The target is bis(5'-nucleosyl)-tetraphosphatase [asymmetrical] from Bacteria candidate phyla.

Target sequence: MQYSYGIIPFLKEKSGYNVLLVQHIGGHWSFPKGRMEPQETPLQTAKREVFEETGLTDITVFPNVYFDHYYSFFDREGGLINKRVGFFVGEVYDDTVVLQKAELRNFCWKSVENALRLLTFESDKNILQKAYVHFVKH

Starting antibody Fv, numbered sequentially along each chain: VH: EVQLVESGGGLVQPGGSLRLSCAASEFTFSIYGMSWVRQAPGKGLEWVSVIFGNGVTLYADSVKGRFTISRDNSKNTLYLQMNSLRAEDTGVYYCARTRQQVFDYWGQGTLVTVSS VL: DIQMTQSPSSLSASVGDRVTITCQASQDIDDNLNWYQQKPGKAPKLLIFDASELHTGVPSRFSASGSGTDFTFTISSLQPEDIATYYCHQSLNNTHTFGQGTRLEIK

A model of the two together, with the target as the first chain:
């Protein structure tokens, strides 16, 4: 089982929120996330990977607001890979992003509506919808 | 509402130095990136540099190693230290608030003239 | 380096005319294209960001569209106060390049 964790970062604007999306070198748009290292918690992984990928700092993370999905695929050698991807929700006020990894080629801040159109995978769209409803309630 | 007021422009000889300031008000300065954008007389706009709220800086290639952008969040002030000035640095220097890579509010500019 | 080519360089039109300005990027910039107005002797003012989004307080006669490399800015019915130079600006991945500008005059 492979584990990846990230944060869905909501940026406070005058009249609402924007969310950070990153584009992978292959063209797909997703949230910032990465693989868990030994002896990390999911939250520790999420915080570290978002910083390492985007340079984003000063994130207020809601540790009890968490969404995941899992899937399986075969690697190039025919081995079965089971993967779990989880996202925490965070709020930021500083929009500084400097991409720090070669596998990422672009980033953007979008309204939830526009982010739903831009996200590549339906699972990420579903997670964003749930995360946003939970985020604005609290 | 948002106000940005540049100062420190003037006449300077090639090779000289000049320090620009931009006083900001009517917004939470520390969470916004701030940029300098310049315009040579009768010419178009050229981005010079940005400093983000967390202190990260980026520069146009034309000014790297000669210009230093900085900010003092306690004074709501942006600075541009310009060294080794050249004639092609002549222009109006605008202070611009930067949000999500866009320049959403601009000051009225300060003129820098680099001439013998 | 991303180059921006703006057309035309200058334009004369009558009050009430539909005005169109174009901007072309040397590479795919998605929707990272913004439009500014600079009236004579004044600082630039943001009109449109993210290719098509109107900035707060901008009149609805201003619009824009495009993605990738080709972008269009339109004034649906030219007003006397729209005399200005208009600039496109690409902002992909913390880079910044302005077009050369389009000077708009009233006939």
């Amino acid at each position: 089982m492979q584990y990846s964790y990230g944060i869905i970062p909501f940026l406070k604007e005058k009249s609402g929120y924007n969310v950070l999306l990153v584009q992978h070198i292959g063209g797909h748009w997703s949230f910032p996330k990465g693989r868990m290292e030994p002896q990390e918690t999911p939250l520790q992984t999420a915080k570290r990977e978002v910083f390492e990928e985007t340079g984003l700092t000063d994130i207020t993370v809601f540790p009890n607001v968490y969404f995941d999905h899992y899937y399986s695929f075969f690697d190039r050698e025919g081995g079965l890979i089971n993967k779990r991807v989880g996202f925490f929700v965070g709020e930021v006020y500083d929009d500084t992003v400097v991409l720090q990894k070669a596998e990422l080629r672009n980033f953007c801040w979008k309204s939830v509506e526009n982010a739903l159109r831009l996200l590549t995978f339906e699972s990420d769209k579903n997670i964003l919808q749930k995360a946003y409803v939970h985020f604005v309630k609290h | 509402e948002v106000q940005l007021v540049e100062s420190g422009g003037g006449l300077v000889q090639p090779g000289g130095s000049l320090r620009l300031s931009c006083a900001a008000s009517e917004f939470t300065f520390s969470i916004y990136g701030m940029s300098w954008v310049r315009q040579a007389p009768g010419k178009g706009l050229e981005w010079v540099s940005v400093i983000f709220g967390n202190g990260v800086t980026l520069y146009a290639d034309s000014v790297k190693g000669r210009f230093t952008i900085s900010r003092d969040n306690s004074k709501n002030t942006l600075y541009l230290q310009m060294n080794s000035l050249r004639a092609e640095d002549t222009g109006v220097y605008y202070c611009a608030r930067t949000r999500q890579q866009v320049f959403d509010y601009w000051g009225q500019g300060t003129l820098v003239t680099v001439s013998s | 380096d991303i180059q921006m080519t703006q057309s035309p360089s200058s334009l004369s039109a009558s009050v009430g005319d539909r005005v169109t300005i174009t901007c072309q990027a040397s590479q795919d910039i998605d929707d990272n294209l913004n439009w500014y107005q600079q009236k004579p002797g004044k600082a630039p003012k943001l009109l449109i960001f993210d290719a098509s989004e109107l900035h707060t307080g901008v009149p609805s006669r201003f619009s824009a569209s495009g993605s990738g490399t080709d972008f269009t800015f339109t004034i649906s019915s030219l007003q006397p106060e729209d005399i200005a130079t208009y600039y496109c600006h690409q902002s992909l991945n913390n880079t910044h390049t302005f077009g050369q500008g389009t000077r708009l005059e009233i006939k």

Every structure and binding outcome described here comes from computation, not experiment.

Step 1 puts glutamine in place of both heavy-chain Gly53, which grazes target Asp94 and Thr96, and light-chain Asn94, which hydrogen-bonds to the target's Val97 backbone and rests against Phe107. The result is a probable large impairment. The variant cannot be reliably placed on the target, and neither mutation can be singled out.

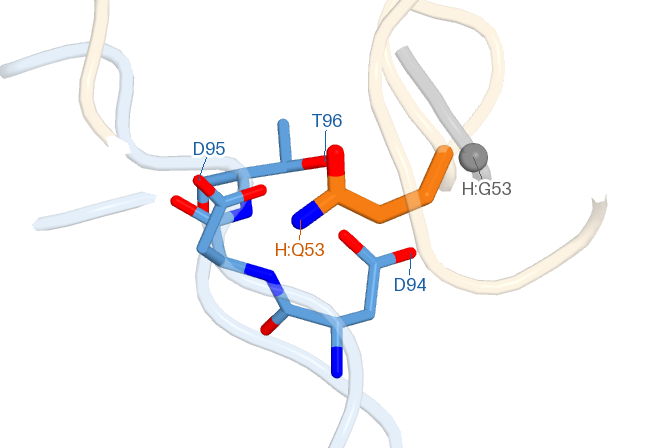
Glutamine (orange) in place of heavy-chain Gly53 (gray), overlaid on the earlier pose, with target Asp94, Asp95 and Thr96 (blue). Dashes in these pictures mark polar contacts in a single prediction; the description keeps to bonds found in a majority of the models.

Step 2 puts isoleucine in place of light-chain Leu92, a CDR-L3 residue that just reaches target Asn106. The mutation is predicted to enhance affinity and enters the working design. Isoleucine sits against Asn106, perhaps because branching nearer the backbone puts its bulk within reach.

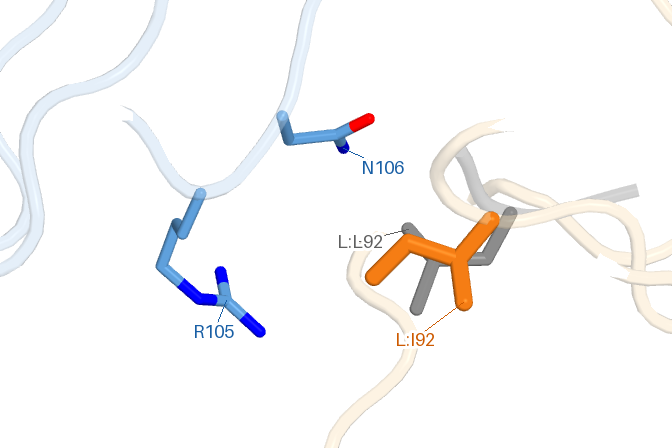
Isoleucine in place of light-chain Leu92, with target Arg105 and Asn106.

Step 3 puts arginine in place of both heavy-chain Gln101, which lies against target Phe107, and light-chain Asp50, which forms a salt bridge with target Lys110. Relative to the working design, the pair greatly weakens the modelled association and is dropped. No dependable binding geometry emerges. Charge repulsion from Lys110 is plausible, but the mutations are not tested separately.

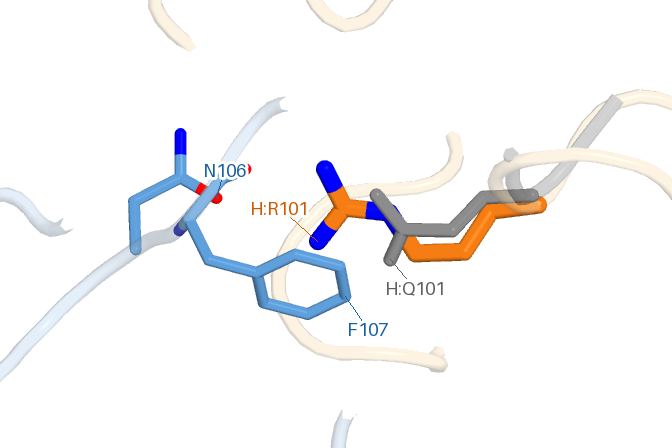
Arginine in place of heavy-chain Gln101, overlaid on the earlier pose, with target Asn106 and Phe107.

Step 4 puts aspartate in place of light-chain Asn93, which brushes target Leu99, Arg105, Asn106 and Phe107. The variant is a far worse predicted binder and is set aside. Its placement is uncertain, so contacts offer no explanation. Since aspartate resembles asparagine in shape, the added charge or lost hydrogen-bond donor may be responsible.

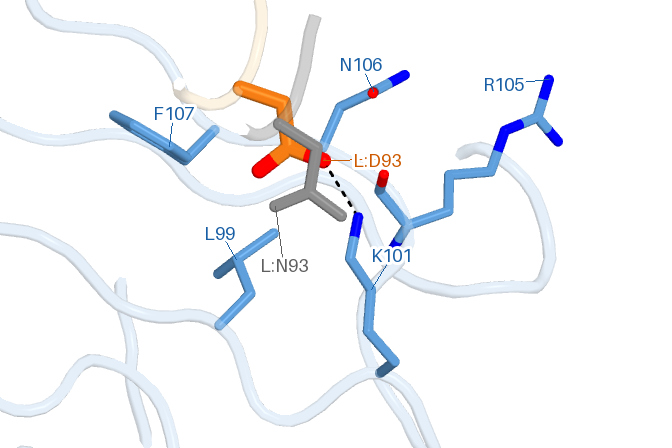
Aspartate in place of light-chain Asn93, with target Leu99, Lys101, Arg105, Asn106 and Phe107.

Step 5 puts methionine in place of light-chain Asn32, which hydrogen-bonds from CDR-L1 to target Asn106. Computed affinity is improved, and the mutation is kept. Methionine trades the hydrogen bond for contact with target Cys108, suggesting that a longer, flexible, nonpolar side chain suits this site.

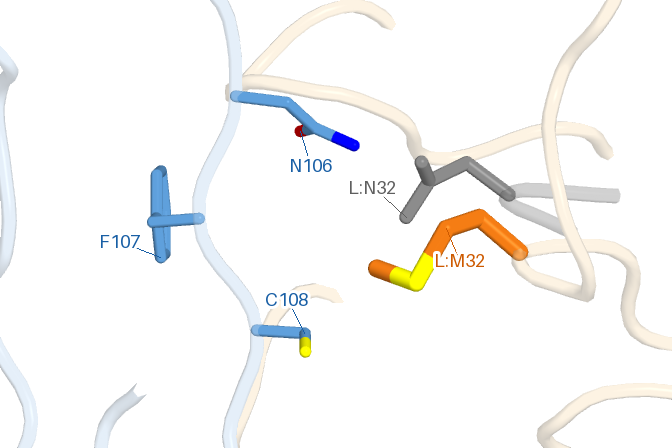
Methionine in place of light-chain Asn32, with target Asn106, Phe107 and Cys108.

Step 6 puts leucine in place of light-chain Asn94, the CDR-L3 partner of the target's Val97 backbone and Phe107. The variant is predicted to be strongly affinity-lowering and is discarded. It finds no well-defined position on the target. Leucine cannot supply the side-chain hydrogen bond, which probably helps anchor the loop; the longer glutamine of step 1 may likewise miss it.

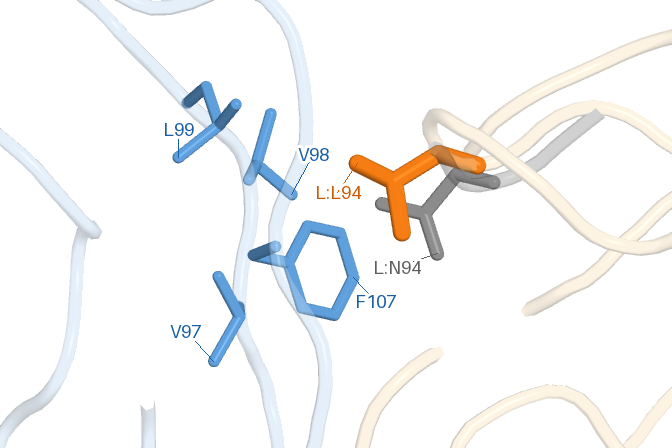
Leucine in place of light-chain Asn94, overlaid on the earlier pose, with target Val97, Val98, Leu99 and Phe107.

Step 7 combines glutamine in place of heavy-chain Gly53, beside target Asp94 and Thr96, with leucine in place of light-chain Asn93, which now hydrogen-bonds to the target's Arg105 backbone. The pair is a probable large impairment and is not retained. Glutamine contacts target Asp94 and hydrogen-bonds to Asp95 and Thr96, leucine meets target Leu99 and Arg105 through Phe107, and light-chain Glu53 gains a hydrogen bond to target Asn114. However, heavy-chain Ile31 and Arg99 lose their contacts with target Tyr93, and Arg99 also leaves target Leu11. The new contacts may displace more valuable ones, through either mutation or both.

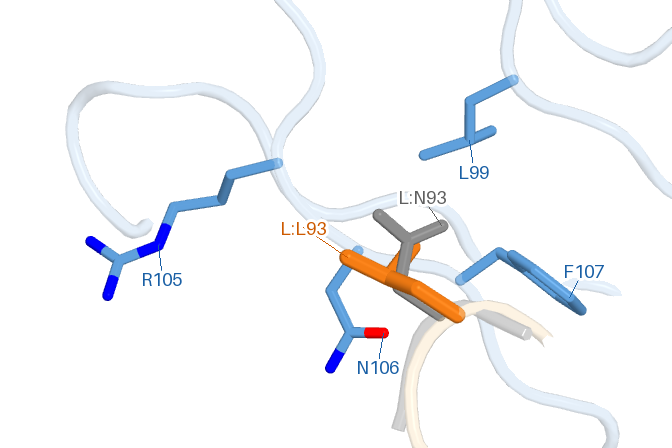
Leucine in place of light-chain Asn93, with target Leu99, Arg105, Asn106 and Phe107.

Step 8 puts threonine in place of light-chain Asp31, which is salt-bridged to target Lys110. The mutation is predicted to roughly preserve affinity, and the working design keeps aspartate. Threonine hydrogen-bonds to the same lysine, so a neutral polar partner appears sufficient here.

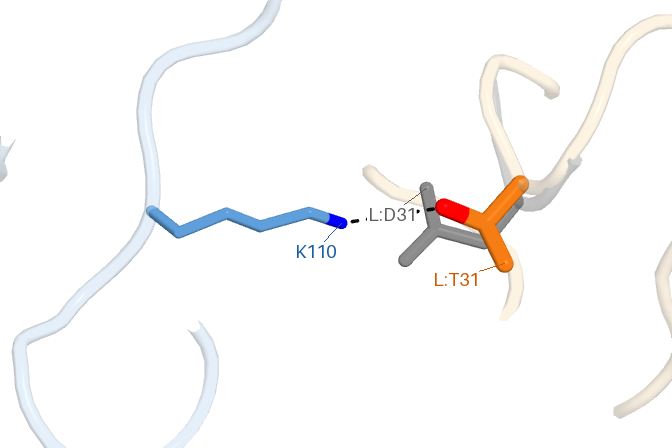
Threonine in place of light-chain Asp31, with target Lys110.

Step 9 puts leucine in place of heavy-chain Gln100 and phenylalanine in place of light-chain Ile92. Gln100, in CDR-H3, lies against target Leu11 and Trp109 and hydrogen-bonds to target Glu13, Asn18 and, through its own backbone, Asp95; Ile92 contacts target Asn106. The pair strengthens the modelled association, and both mutations are carried forward.

Leucine keeps the backbone bond and fits against target Asp95 and Trp109, while phenylalanine spans target Arg105 and Asn106. Heavy-chain Arg99 gains a salt bridge to target Asp95, and target Arg105 gains one to light-chain Asp30, plus a hydrogen bond to the light-chain Asp28 backbone. Nonpolar packing and new charge pairs may outweigh glutamine's lost bonds, though neither mutation can take the credit alone.

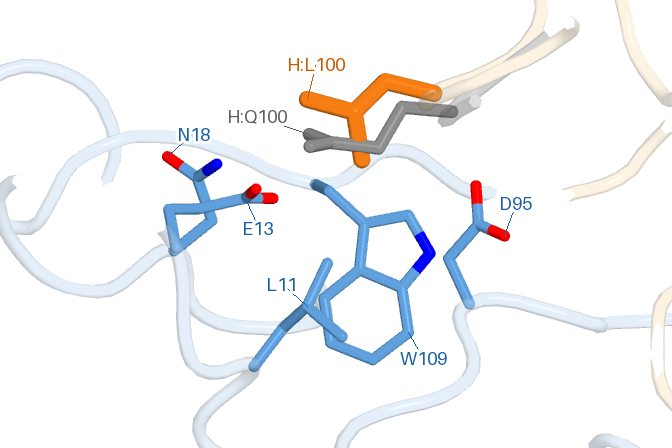
Leucine in place of heavy-chain Gln100, with target Leu11, Glu13, Asn18, Asp95 and Trp109.

Step 10 puts proline in place of heavy-chain Val56, a CDR-H2 residue that skims target Val98. The variant is predicted to bind about as well as the working design, which stays unchanged. Proline contacts target Thr96, and heavy-chain Asn54 gains hydrogen bonds to target Thr57 and Thr96, without evident benefit.

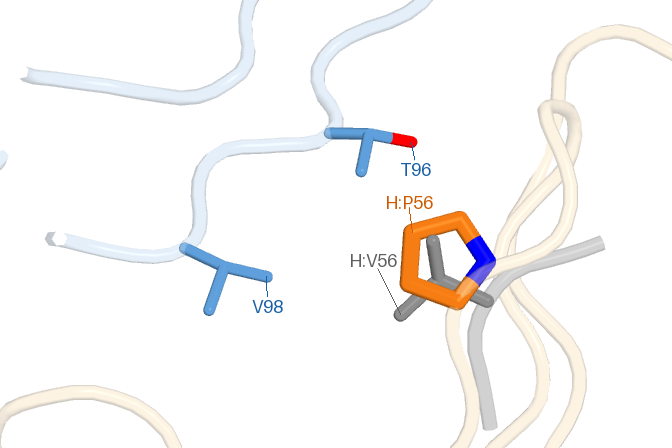
Proline in place of heavy-chain Val56, with target Thr96 and Val98.

Step 11 puts phenylalanine in place of heavy-chain Leu58, which has no consistent target contact. Expected affinity is essentially conserved, and leucine stays. The ring reaches target Val98, but light-chain Asn93 loses its packing against target Asn106, so the changes may cancel.

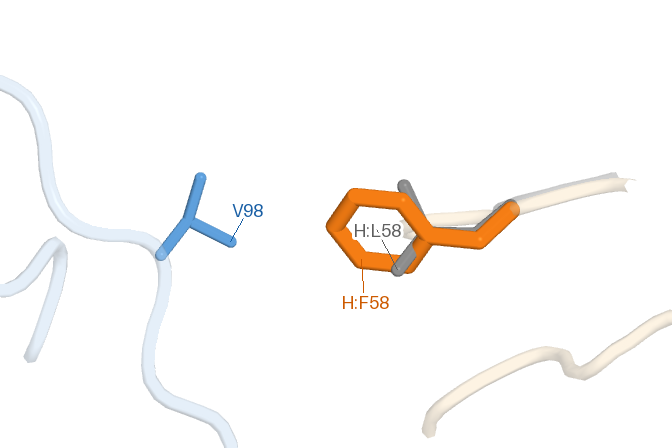
Phenylalanine in place of heavy-chain Leu58, with target Val98.

Step 12 puts asparagine back in place of light-chain Met32, now only lightly touching target Asn106 and Phe107. The reversion is computed to be strongly affinity-lowering, so methionine remains. Asparagine merely grazes Asn106, without its former hydrogen bond, and heavy-chain Arg99 loses its salt bridge to target Asp95. Methionine's sparse contacts do not explain so large an effect; it may support the neighbouring loops.

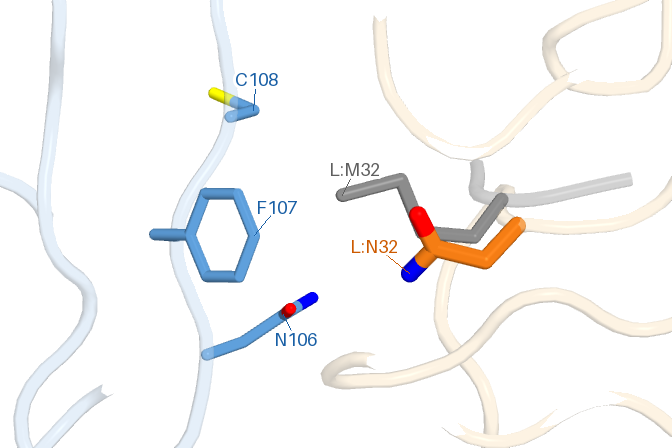
Asparagine in place of light-chain Met32, with target Asn106, Phe107 and Cys108.

Step 13 puts lysine in place of heavy-chain Ile31, which rests on target Tyr93 from CDR-H1, and proline in place of heavy-chain Val56, near target Val98. The combination is a probable large impairment and is dropped. Proline again meets target Thr96, but lysine only brushes target Tyr93, Asp94 and Asp95, and heavy-chain Arg99 loses its bonds to the Tyr93 backbone and Asp95. Because proline alone is about neutral, lysine is the likelier cause, perhaps by giving up nonpolar contact with the tyrosine.

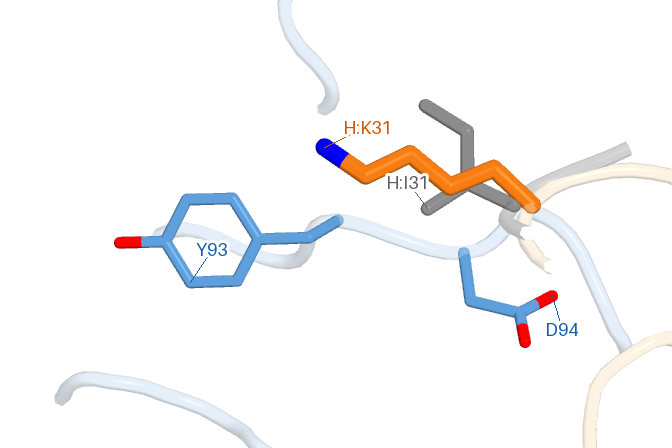
Lysine in place of heavy-chain Ile31, with target Tyr93 and Asp94.

Step 14 pairs lysine in place of heavy-chain Ile31, the partner of target Tyr93, with asparagine in place of light-chain Met32, beside target Asn106 and Phe107. The pair is predicted to reduce affinity sharply and is rejected. Lysine scarcely reaches Tyr93, and asparagine makes no lasting contact. Heavy-chain Leu100 gains contact with target Leu11 and Glu13, and light-chain Asp30 pairs with target Lys110. However, heavy-chain Arg99 loses the same bonds as in step 13, and light-chain Asp28 loses its bond to target Arg105. The reversion is damaging by itself, so lysine's share is unclear.

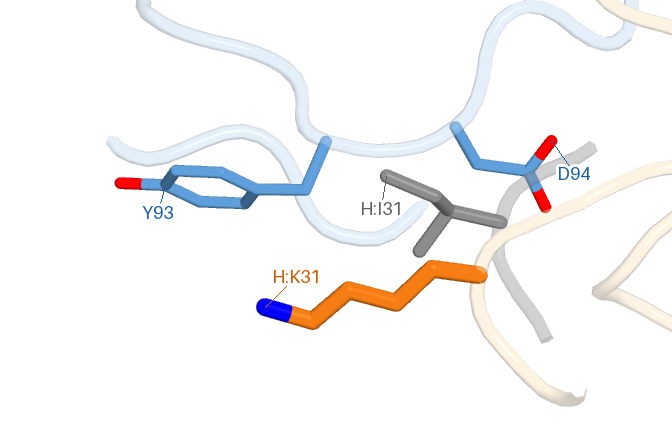
Lysine in place of heavy-chain Ile31 in step 14, with target Tyr93 and Asp94.

The best design overall comes from step 9 and carries heavy-chain Leu100 with light-chain Met32 and Phe92. It is predicted to bind far better than the start, with a confidently modelled interface.

Final sequence: VH: EVQLVESGGGLVQPGGSLRLSCAASEFTFSIYGMSWVRQAPGKGLEWVSVIFGNGVTLYADSVKGRFTISRDNSKNTLYLQMNSLRAEDTGVYYCARTRLQVFDYWGQGTLVTVSS VL: DIQMTQSPSSLSASVGDRVTITCQASQDIDDMLNWYQQKPGKAPKLLIFDASELHTGVPSRFSASGSGTDFTFTISSLQPEDIATYYCHQSFNNTHTFGQGTRLEIK

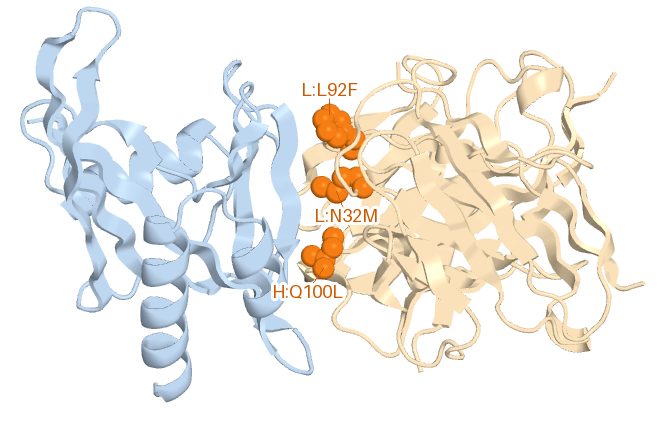
The final complex, with the target pale blue, the binder pale orange and side chains that differ from the start as orange spheres.

The predictions favor nonpolar side chains set among conserved polar anchors. On the heavy chain, these are Ile31 against target Tyr93, Leu100 against target Trp109, and Arg99 bridging target Glu13 and Asp95. On the light chain, they favor methionine at position 32, a hydrophobic residue at 92 that reaches target Asn106, and asparagines at 93 and 94. Acidic light-chain residues at 30, 31 and 50 face target Arg105 and Lys110, although threonine also serves at 31.

The predictions disfavor aspartate at light-chain 93, leucine at light-chain 94 and probably lysine at heavy-chain 31. Glutamine at heavy-chain 53 and arginine at heavy-chain 101 or light-chain 50 are suspect, but appear only in paired mutations. Added contacts at heavy-chain 56 and 58 bring no clear predicted gain, and changes that loosen the hold of heavy-chain Arg99 on the target's Tyr93–Asp95 loop are best avoided.